The target is an exonuclease domain-containing protein from Aurantimonas.

Target sequence: MSTLVFKTETSGLVKFDRPLSDQSQPRMVQLGAVIYDGKRAEAASMCFLIRPDGWTSAEDARKVHSITPRRAELYGIRVKSALACFMDMVRSAGEVIAYNEAFDSAVIDIELLRIKAAPPEWRRPGLRRSCAMVEAGQVANGGKSMKLPAAHLALTGDEYVPTHNGLDDARAAARIWFATCDKRERAA

Starting binder: DEDKEDFKEFQKLSDKFYKITQKIKKKFKKKGKDDEDLQNALQKAYAAVRYDEKAFEEIEKLIEKM

Backbone model:
């Protein structure tokens, strides 16, 4: 079963108490994704800055991702193009993982609503979705969620310093996910 | 045209989720939970229902028990 792991960087936090179509919702600044084959070998990856169309990141989000509006404007691609590439990868996946999966999926949905698209791959029957943050917390922290660097250390034994590169973070999430799956299988 | 029907269905699900969030928010207001706790709970609800129409019925049932 192929495993797709992805990470978004955003202009702010998702407001789950508002419609996802609401204009106050954050915008995706970067989309990183990596797909692993059934033997956990990396098969393909993408990492795109997203061109803004009149929005900027909030100060708190800029402290996290460090992507300037000028860099996103110069090197970002259109969100439709990034989503098309991402959905091709989703089509190849048996499961979709993110470290904070519901958040990152909501960011994808916010952008899909803005471009008025509903790719059938994204809601395909049988597509498994899991949150590496939730599952790592269950096996390694008594059911409590951890920030990604803490989970990386707990599950892999190695330190991870976030680079604010969505692809690097997606790869770290994949390492956490596979270690979590292995730990769960040993406990069964 | 199928793309337009798929988007209309996606939009309906998004609107339905928003209605659920308002029910949960009302229950959380009575319990004095802070905004971060509310967002975390709504995110969990989103995870449960966003791609499974059957899950909406289960979540509405749980909300009524709150």

Every structure and effect described here is computed, not measured.

Problem: Would you expect R50->N, in a binder loop, to help engage the target?

Solution: No, it should greatly hinder predicted engagement. R50 forms a salt bridge with target E101, despite lying near the like-charged R129. The short, neutral asparagine only grazes the target, and binder Q43 loses target F103. In this setting, nothing seems to compensate.

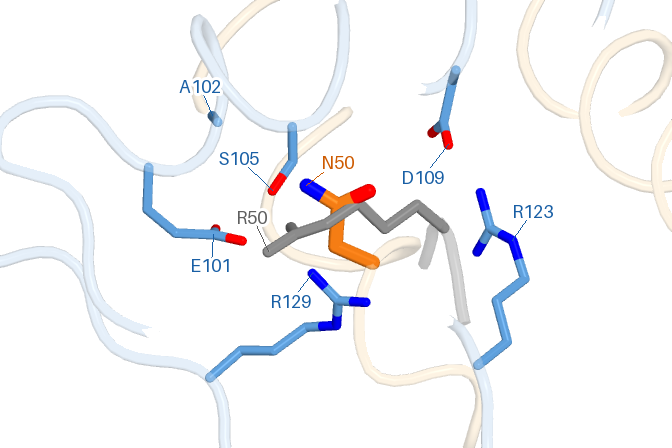
R50->N near target E101, R123 and R129, with the old side chain gray, the new orange and the target's residues blue. In every panel, a dashed line is a polar contact in that particular model; the text counts only contacts that most of the models share.

Problem: D6->A, F7->Q, F17->I and Y46->F: good idea or bad idea for binding?

Solution: Bad idea; predicted binding drops sharply, with no reliable pose. In the incumbent, still the starting binder, F7 rests against target L113, K116 and A117, and Y46 hydrogen-bonds to target D109. Glutamine is less hydrophobic and phenylalanine lacks the hydroxyl, but no single edit can be blamed.

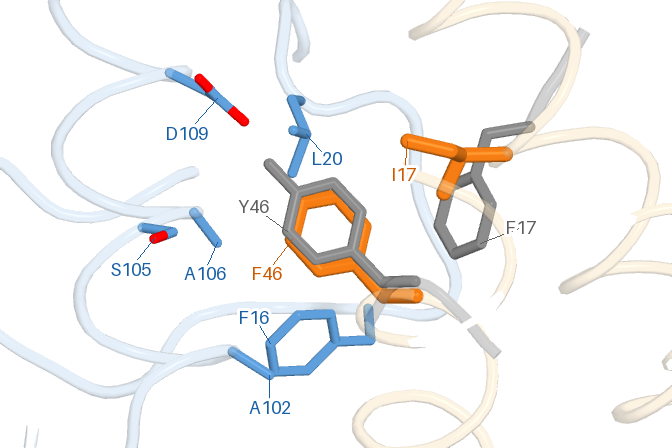
Y46->F and F17->I with target F16, L20 and D109.

Problem: Are E9->Q, Y18->L, Q43->F and R50->L likely to strengthen binding?

Solution: No, they probably weaken it greatly, and the model cannot place the variant confidently. Binder Y18 normally lies against target D17, R18 and P19, while Q43 hydrogen-bonds to target N100. Hydrophobic replacements at 43 and 50 cannot supply the original polar bonds, which may contribute.

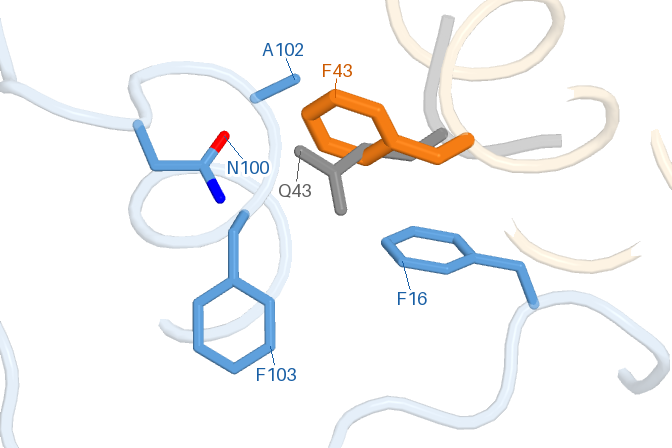
Q43->F with target F16, N100, A102 and F103.

Problem: Determine whether the variant with F10->M, Y18->M, Y46->D and A47->G retains, exceeds or falls short of the incumbent's binding.

Solution: It is predicted to fall far short, and its pose is uncertain. Three interface rings go at once. Aspartate at 46 would also face the like-charged target D109, and glycine tends to destabilize helices.

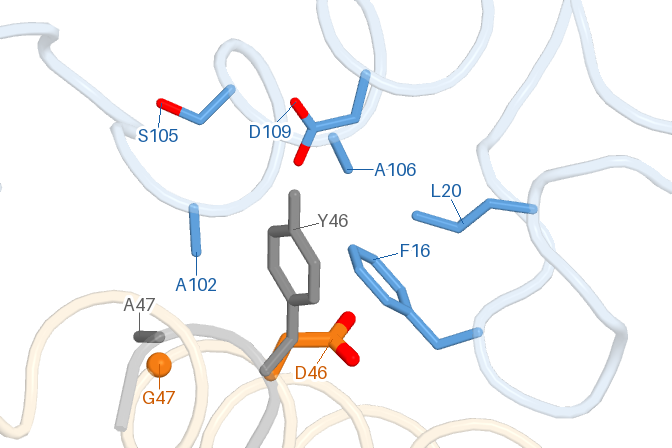
Y46->D and A47->G, laid onto the earlier design's pose, with target F16, L20 and D109.

Problem: Would you expect R50->M to help engagement?

Solution: No, modelled engagement suffers badly. Methionine is long but uncharged, so the salt bridge to target E101 disappears, and binder Q43 again loses target F103. A new backbone hydrogen bond with target R123 is apparently not enough.

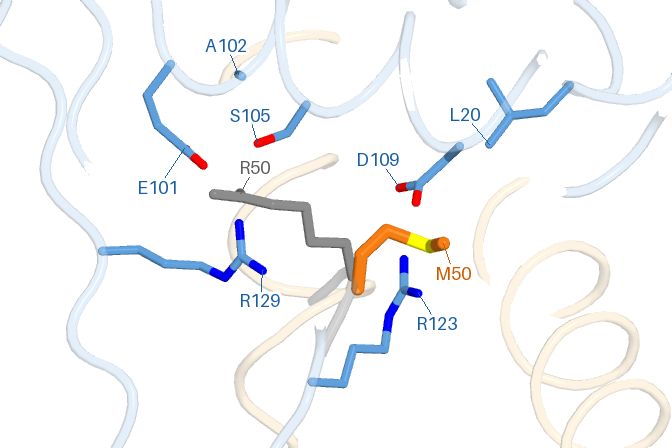
R50->M with target E101, R123 and R129.

Problem: Y46->H: good idea or bad idea?

Solution: Bad idea; predicted affinity falls steeply. From the binder's second helix, histidine still meets target F16, L20 and A106, but gives up A102 and the hydrogen bond to D109. The smaller ring probably cannot span both the hydrophobic patch and the acid.

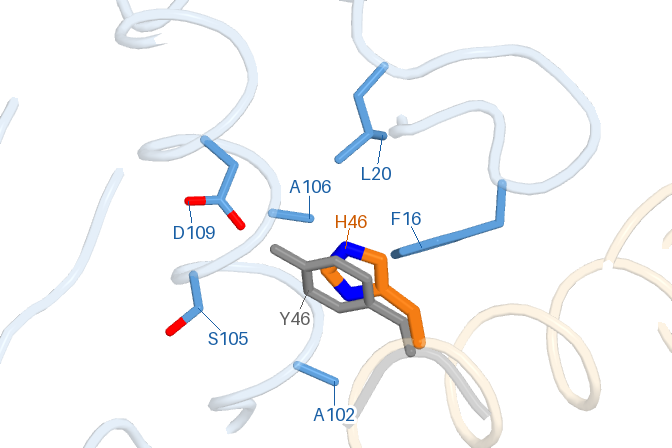
Y46->H with target F16, L20, A106 and D109.

Problem: Are F17->I, Q39->Y, Y46->V and Y51->W likely to strengthen binding?

Solution: No, they probably weaken it. Of the tyrosine's partners, V46 keeps only target F16. Y39 trades hydrogen bonds to target F16 and D17 for one to the V14 backbone. W51 gains a hydrogen bond to target E101, and binder R50 pairs with target D109. These gains may partly offset the lost packing.

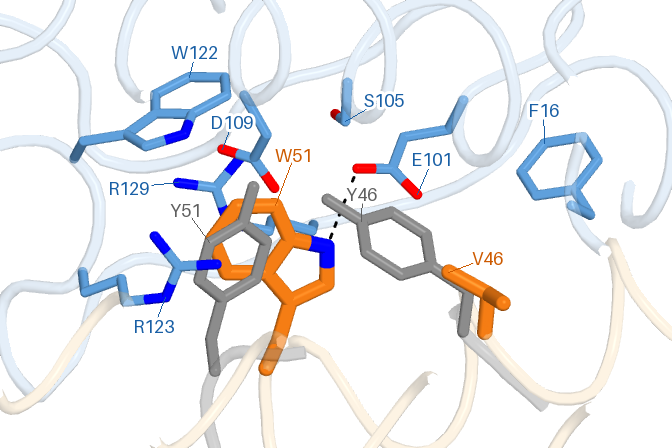
Y51->W and Y46->V with target F16, E101, W122 and R123.

Problem: Determine whether E9->L, F10->M, K25->G and R50->K together retain, exceed or fall short of the incumbent's binding.

Solution: They fall far short in the prediction, which settles on no dependable pose. Lysine preserves the charge at 50, but glycine removes K25's salt bridge to target D17, and methionine replaces the ring lying against target L112 and L113. Their effects cannot be separated.

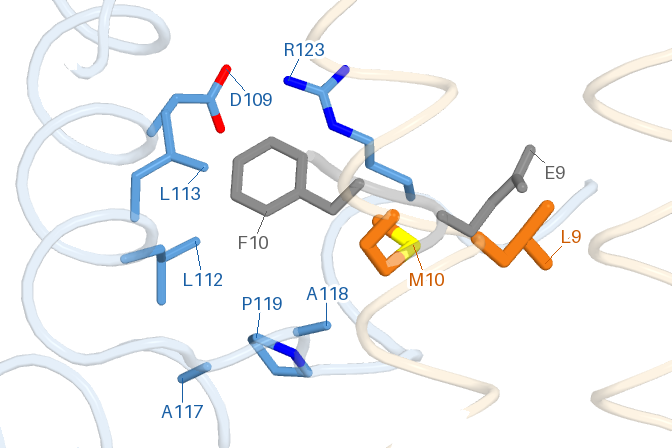
F10->M and E9->L with target L112, L113 and A118.

Problem: Would you expect Y18->E, Q39->R, Q43->E and R50->K to help engagement?

Solution: No, they should hinder it severely, and the computed placement is unreliable. Binder Y18, Q39 and Q43 are neutral residues along the target's F16 to P19 loop. Charging them may be costly, especially with glutamate at 18 beside target D17.

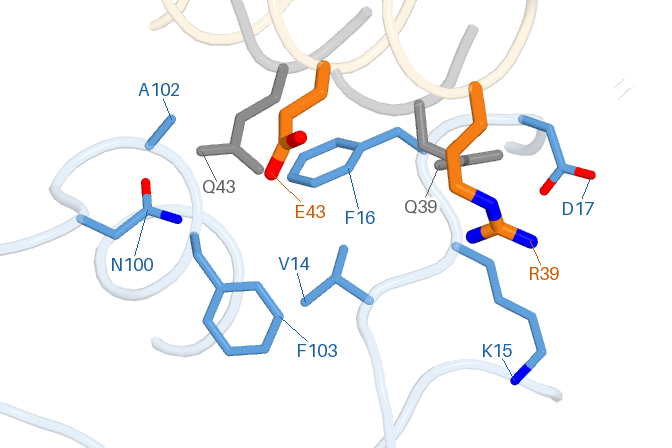
Q43->E and Q39->R with target F16, D17 and N100.

Problem: L13->D: good idea or bad idea?

Solution: Neither, really. Predicted binding holds about steady, and the incumbent stays. Neither side chain at this first-helix position makes lasting target contact, which may be why a charge is tolerated.

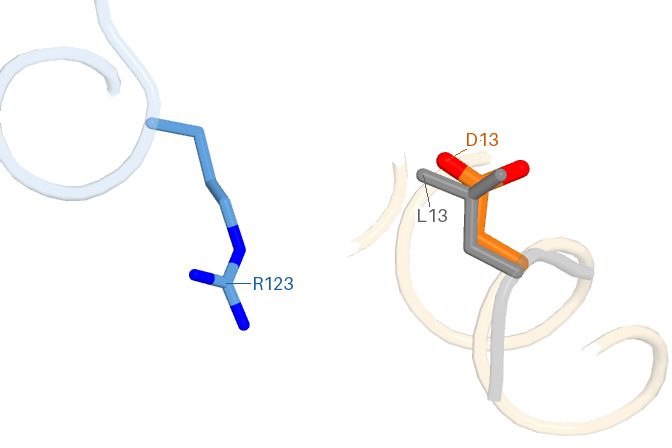
L13->D with target R123.

Problem: Are L13->Q, K25->A, L42->F and Y46->W likely to strengthen binding?

Solution: No, they probably weaken it greatly. F42 and W46 preserve the earlier packing, but polar links vanish: position 46 to target D109, position 25 to target D17, and binder Q22 to the D17 backbone. Bulk seems a poor substitute, though no edit is isolated.

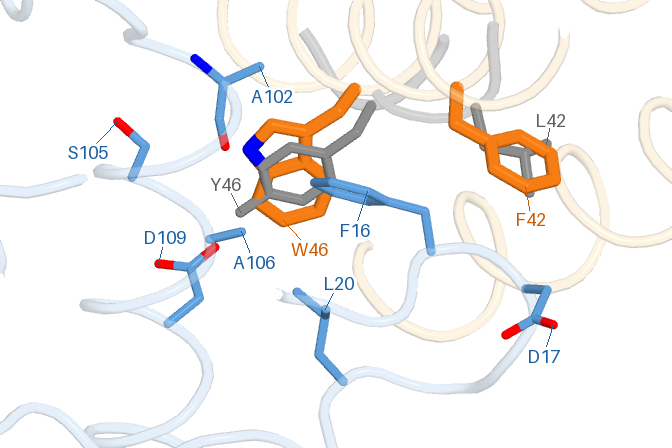
Y46->W and L42->F with target F16, D17 and D109.

Problem: Determine whether F10->Y retains, exceeds or falls short of the incumbent's binding.

Solution: It is predicted to fall far short. Tyrosine keeps target D109, L112, L113 and A118, adds a hydrogen bond to D109 and reaches R123. The contacts do not explain the loss; burying a hydroxyl may cost more than the bond repays.

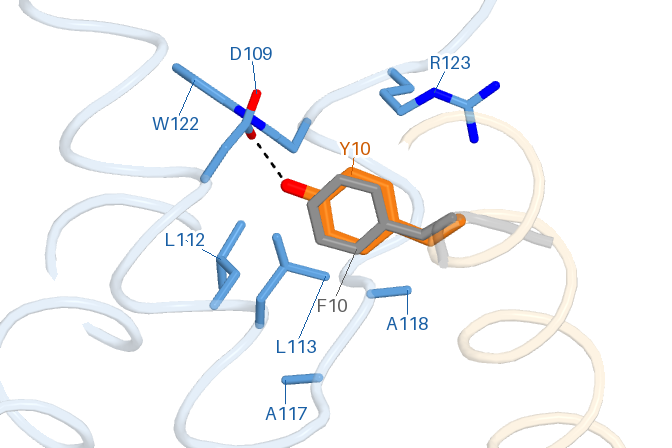
F10->Y with target D109, L112, L113 and R123.

Problem: Would you expect L13->I to help engagement?

Solution: No, it should hinder predicted engagement. Isoleucine brushes target R123 and binder F7 gains target A118, so lost contacts offer no explanation. Its branching near the backbone may sit poorly in this helix.

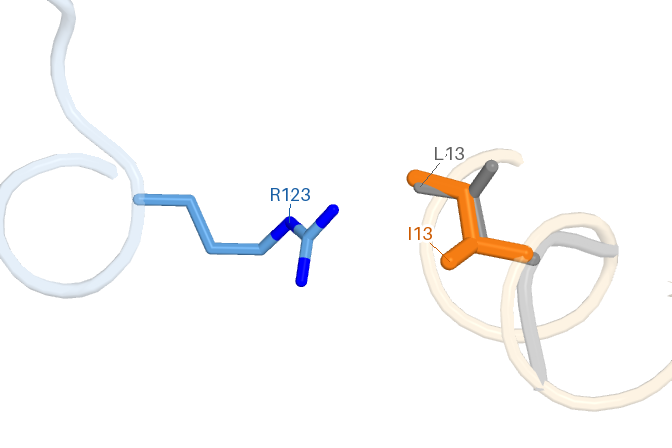
L13->I with target R123.

Problem: F10->L: good idea or bad idea?

Solution: Bad idea; modelled binding drops sharply. Leucine holds target L113 and A118 but no longer reaches D109 or L112. Taken with the tyrosine variant, this suggests a site suited to a full, nonpolar ring.

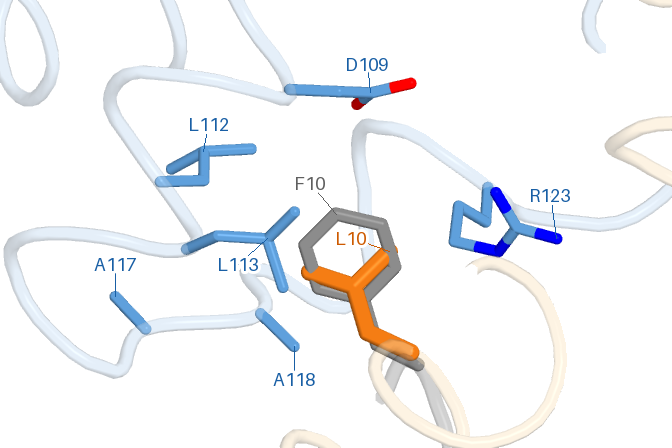
F10->L with target D109, L112, L113 and A118.

Problem: Are D6->M, Q11->E, A48->M and R50->N likely to strengthen binding?

Solution: Yes, likely, and this variant becomes the incumbent. M6 settles against target P120, a hydrophobic contact that aspartate lacked. N50 hydrogen-bonds to target R123, and binder S14 gains target L113, which E11 only skims. M48 has no steady partner, while Y46 loses target A102 and Y51 loses target R129. R50->N alone was strongly unfavorable, so its companions appear to change or outweigh its effect, though which one matters is unknown.

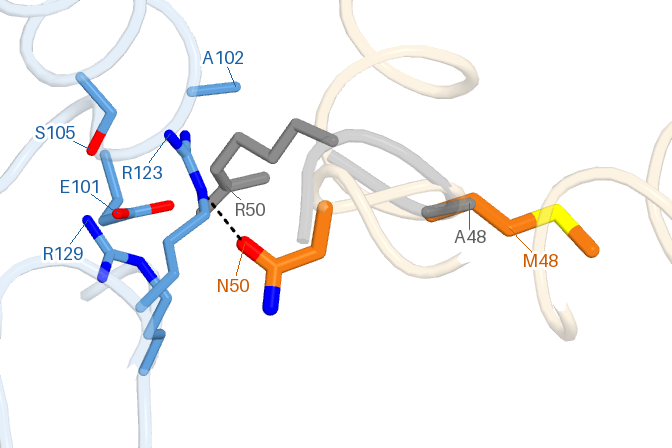
R50->N and A48->M with target E101, R123 and R129.

Problem: Determine whether adding V49->F retains, exceeds or falls short of the new incumbent's binding.

Solution: It exceeds it in the prediction and is carried forward. Neither valine nor phenylalanine steadily touches the target, but binder Y51 gains target D109 while S14 loses target L113. The benefit is presumably indirect, perhaps through packing within the binder that positions the following loop.

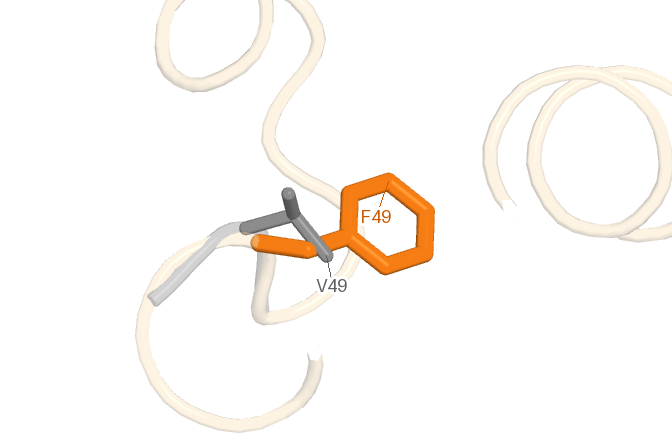
V49->F, with no target residue close enough to be drawn.

Problem: Would you expect Y51->F to help engagement?

Solution: No, predicted engagement seems essentially unaffected, and the incumbent keeps its tyrosine. Both rings lie against target D109 and R123, so the hydroxyl appears dispensable here.

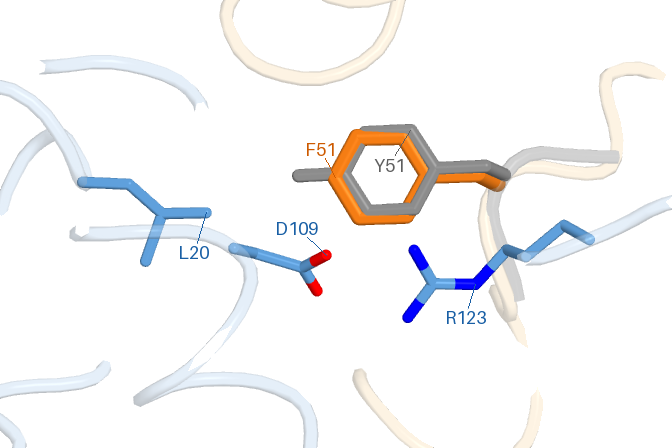
Y51->F with target L20, D109 and R123.

The best design carries D6->M, Q11->E, A48->M, V49->F and R50->N. It has a confidently modelled interface and is predicted to bind far better than the start.

Final binder: DEDKEMFKEFEKLSDKFYKITQKIKKKFKKKGKDDEDLQNALQKAYAMFNYDEKAFEEIEKLIEKM

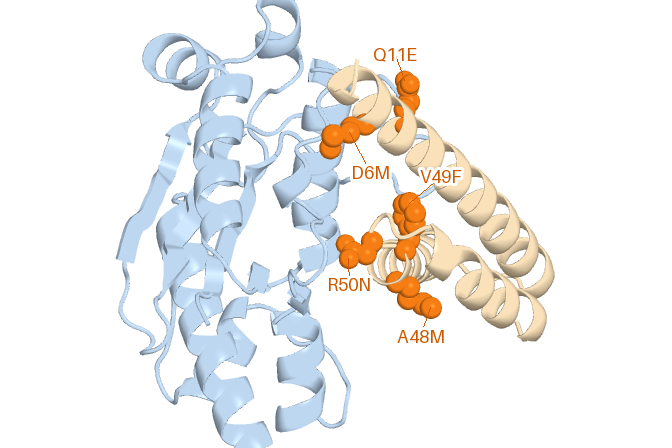
The final complex, with the target pale blue, the binder pale orange and the changed side chains as orange spheres.

The predictions favor a binder that covers two patches. On one, binder M6, F7 and F10 lay nonpolar side chains across target L112, L113 and K116 to P120, with phenylalanine preferred at 10. On the other, binder Y18, L42, Q43 and Y46 pack around the target's F16 loop, while Q22, K25 and Q39 make polar bonds to target D17. These are worth keeping, though most were changed only in groups. Tyrosine suits 46, apparently by combining packing with a hydrogen bond to target D109.

In the binder's loop, the predictions favor tyrosine or phenylalanine at 51, preceded by phenylalanine at 49. Asparagine at 50, which finally hydrogen-bonds to target R123 and R129, is favored only alongside its companion edits. They disfavor replacing R50 alone with asparagine or methionine, shrinking the ring at 46, putting leucine or tyrosine at 10 or isoleucine at 13, and stripping the polar links to target D17.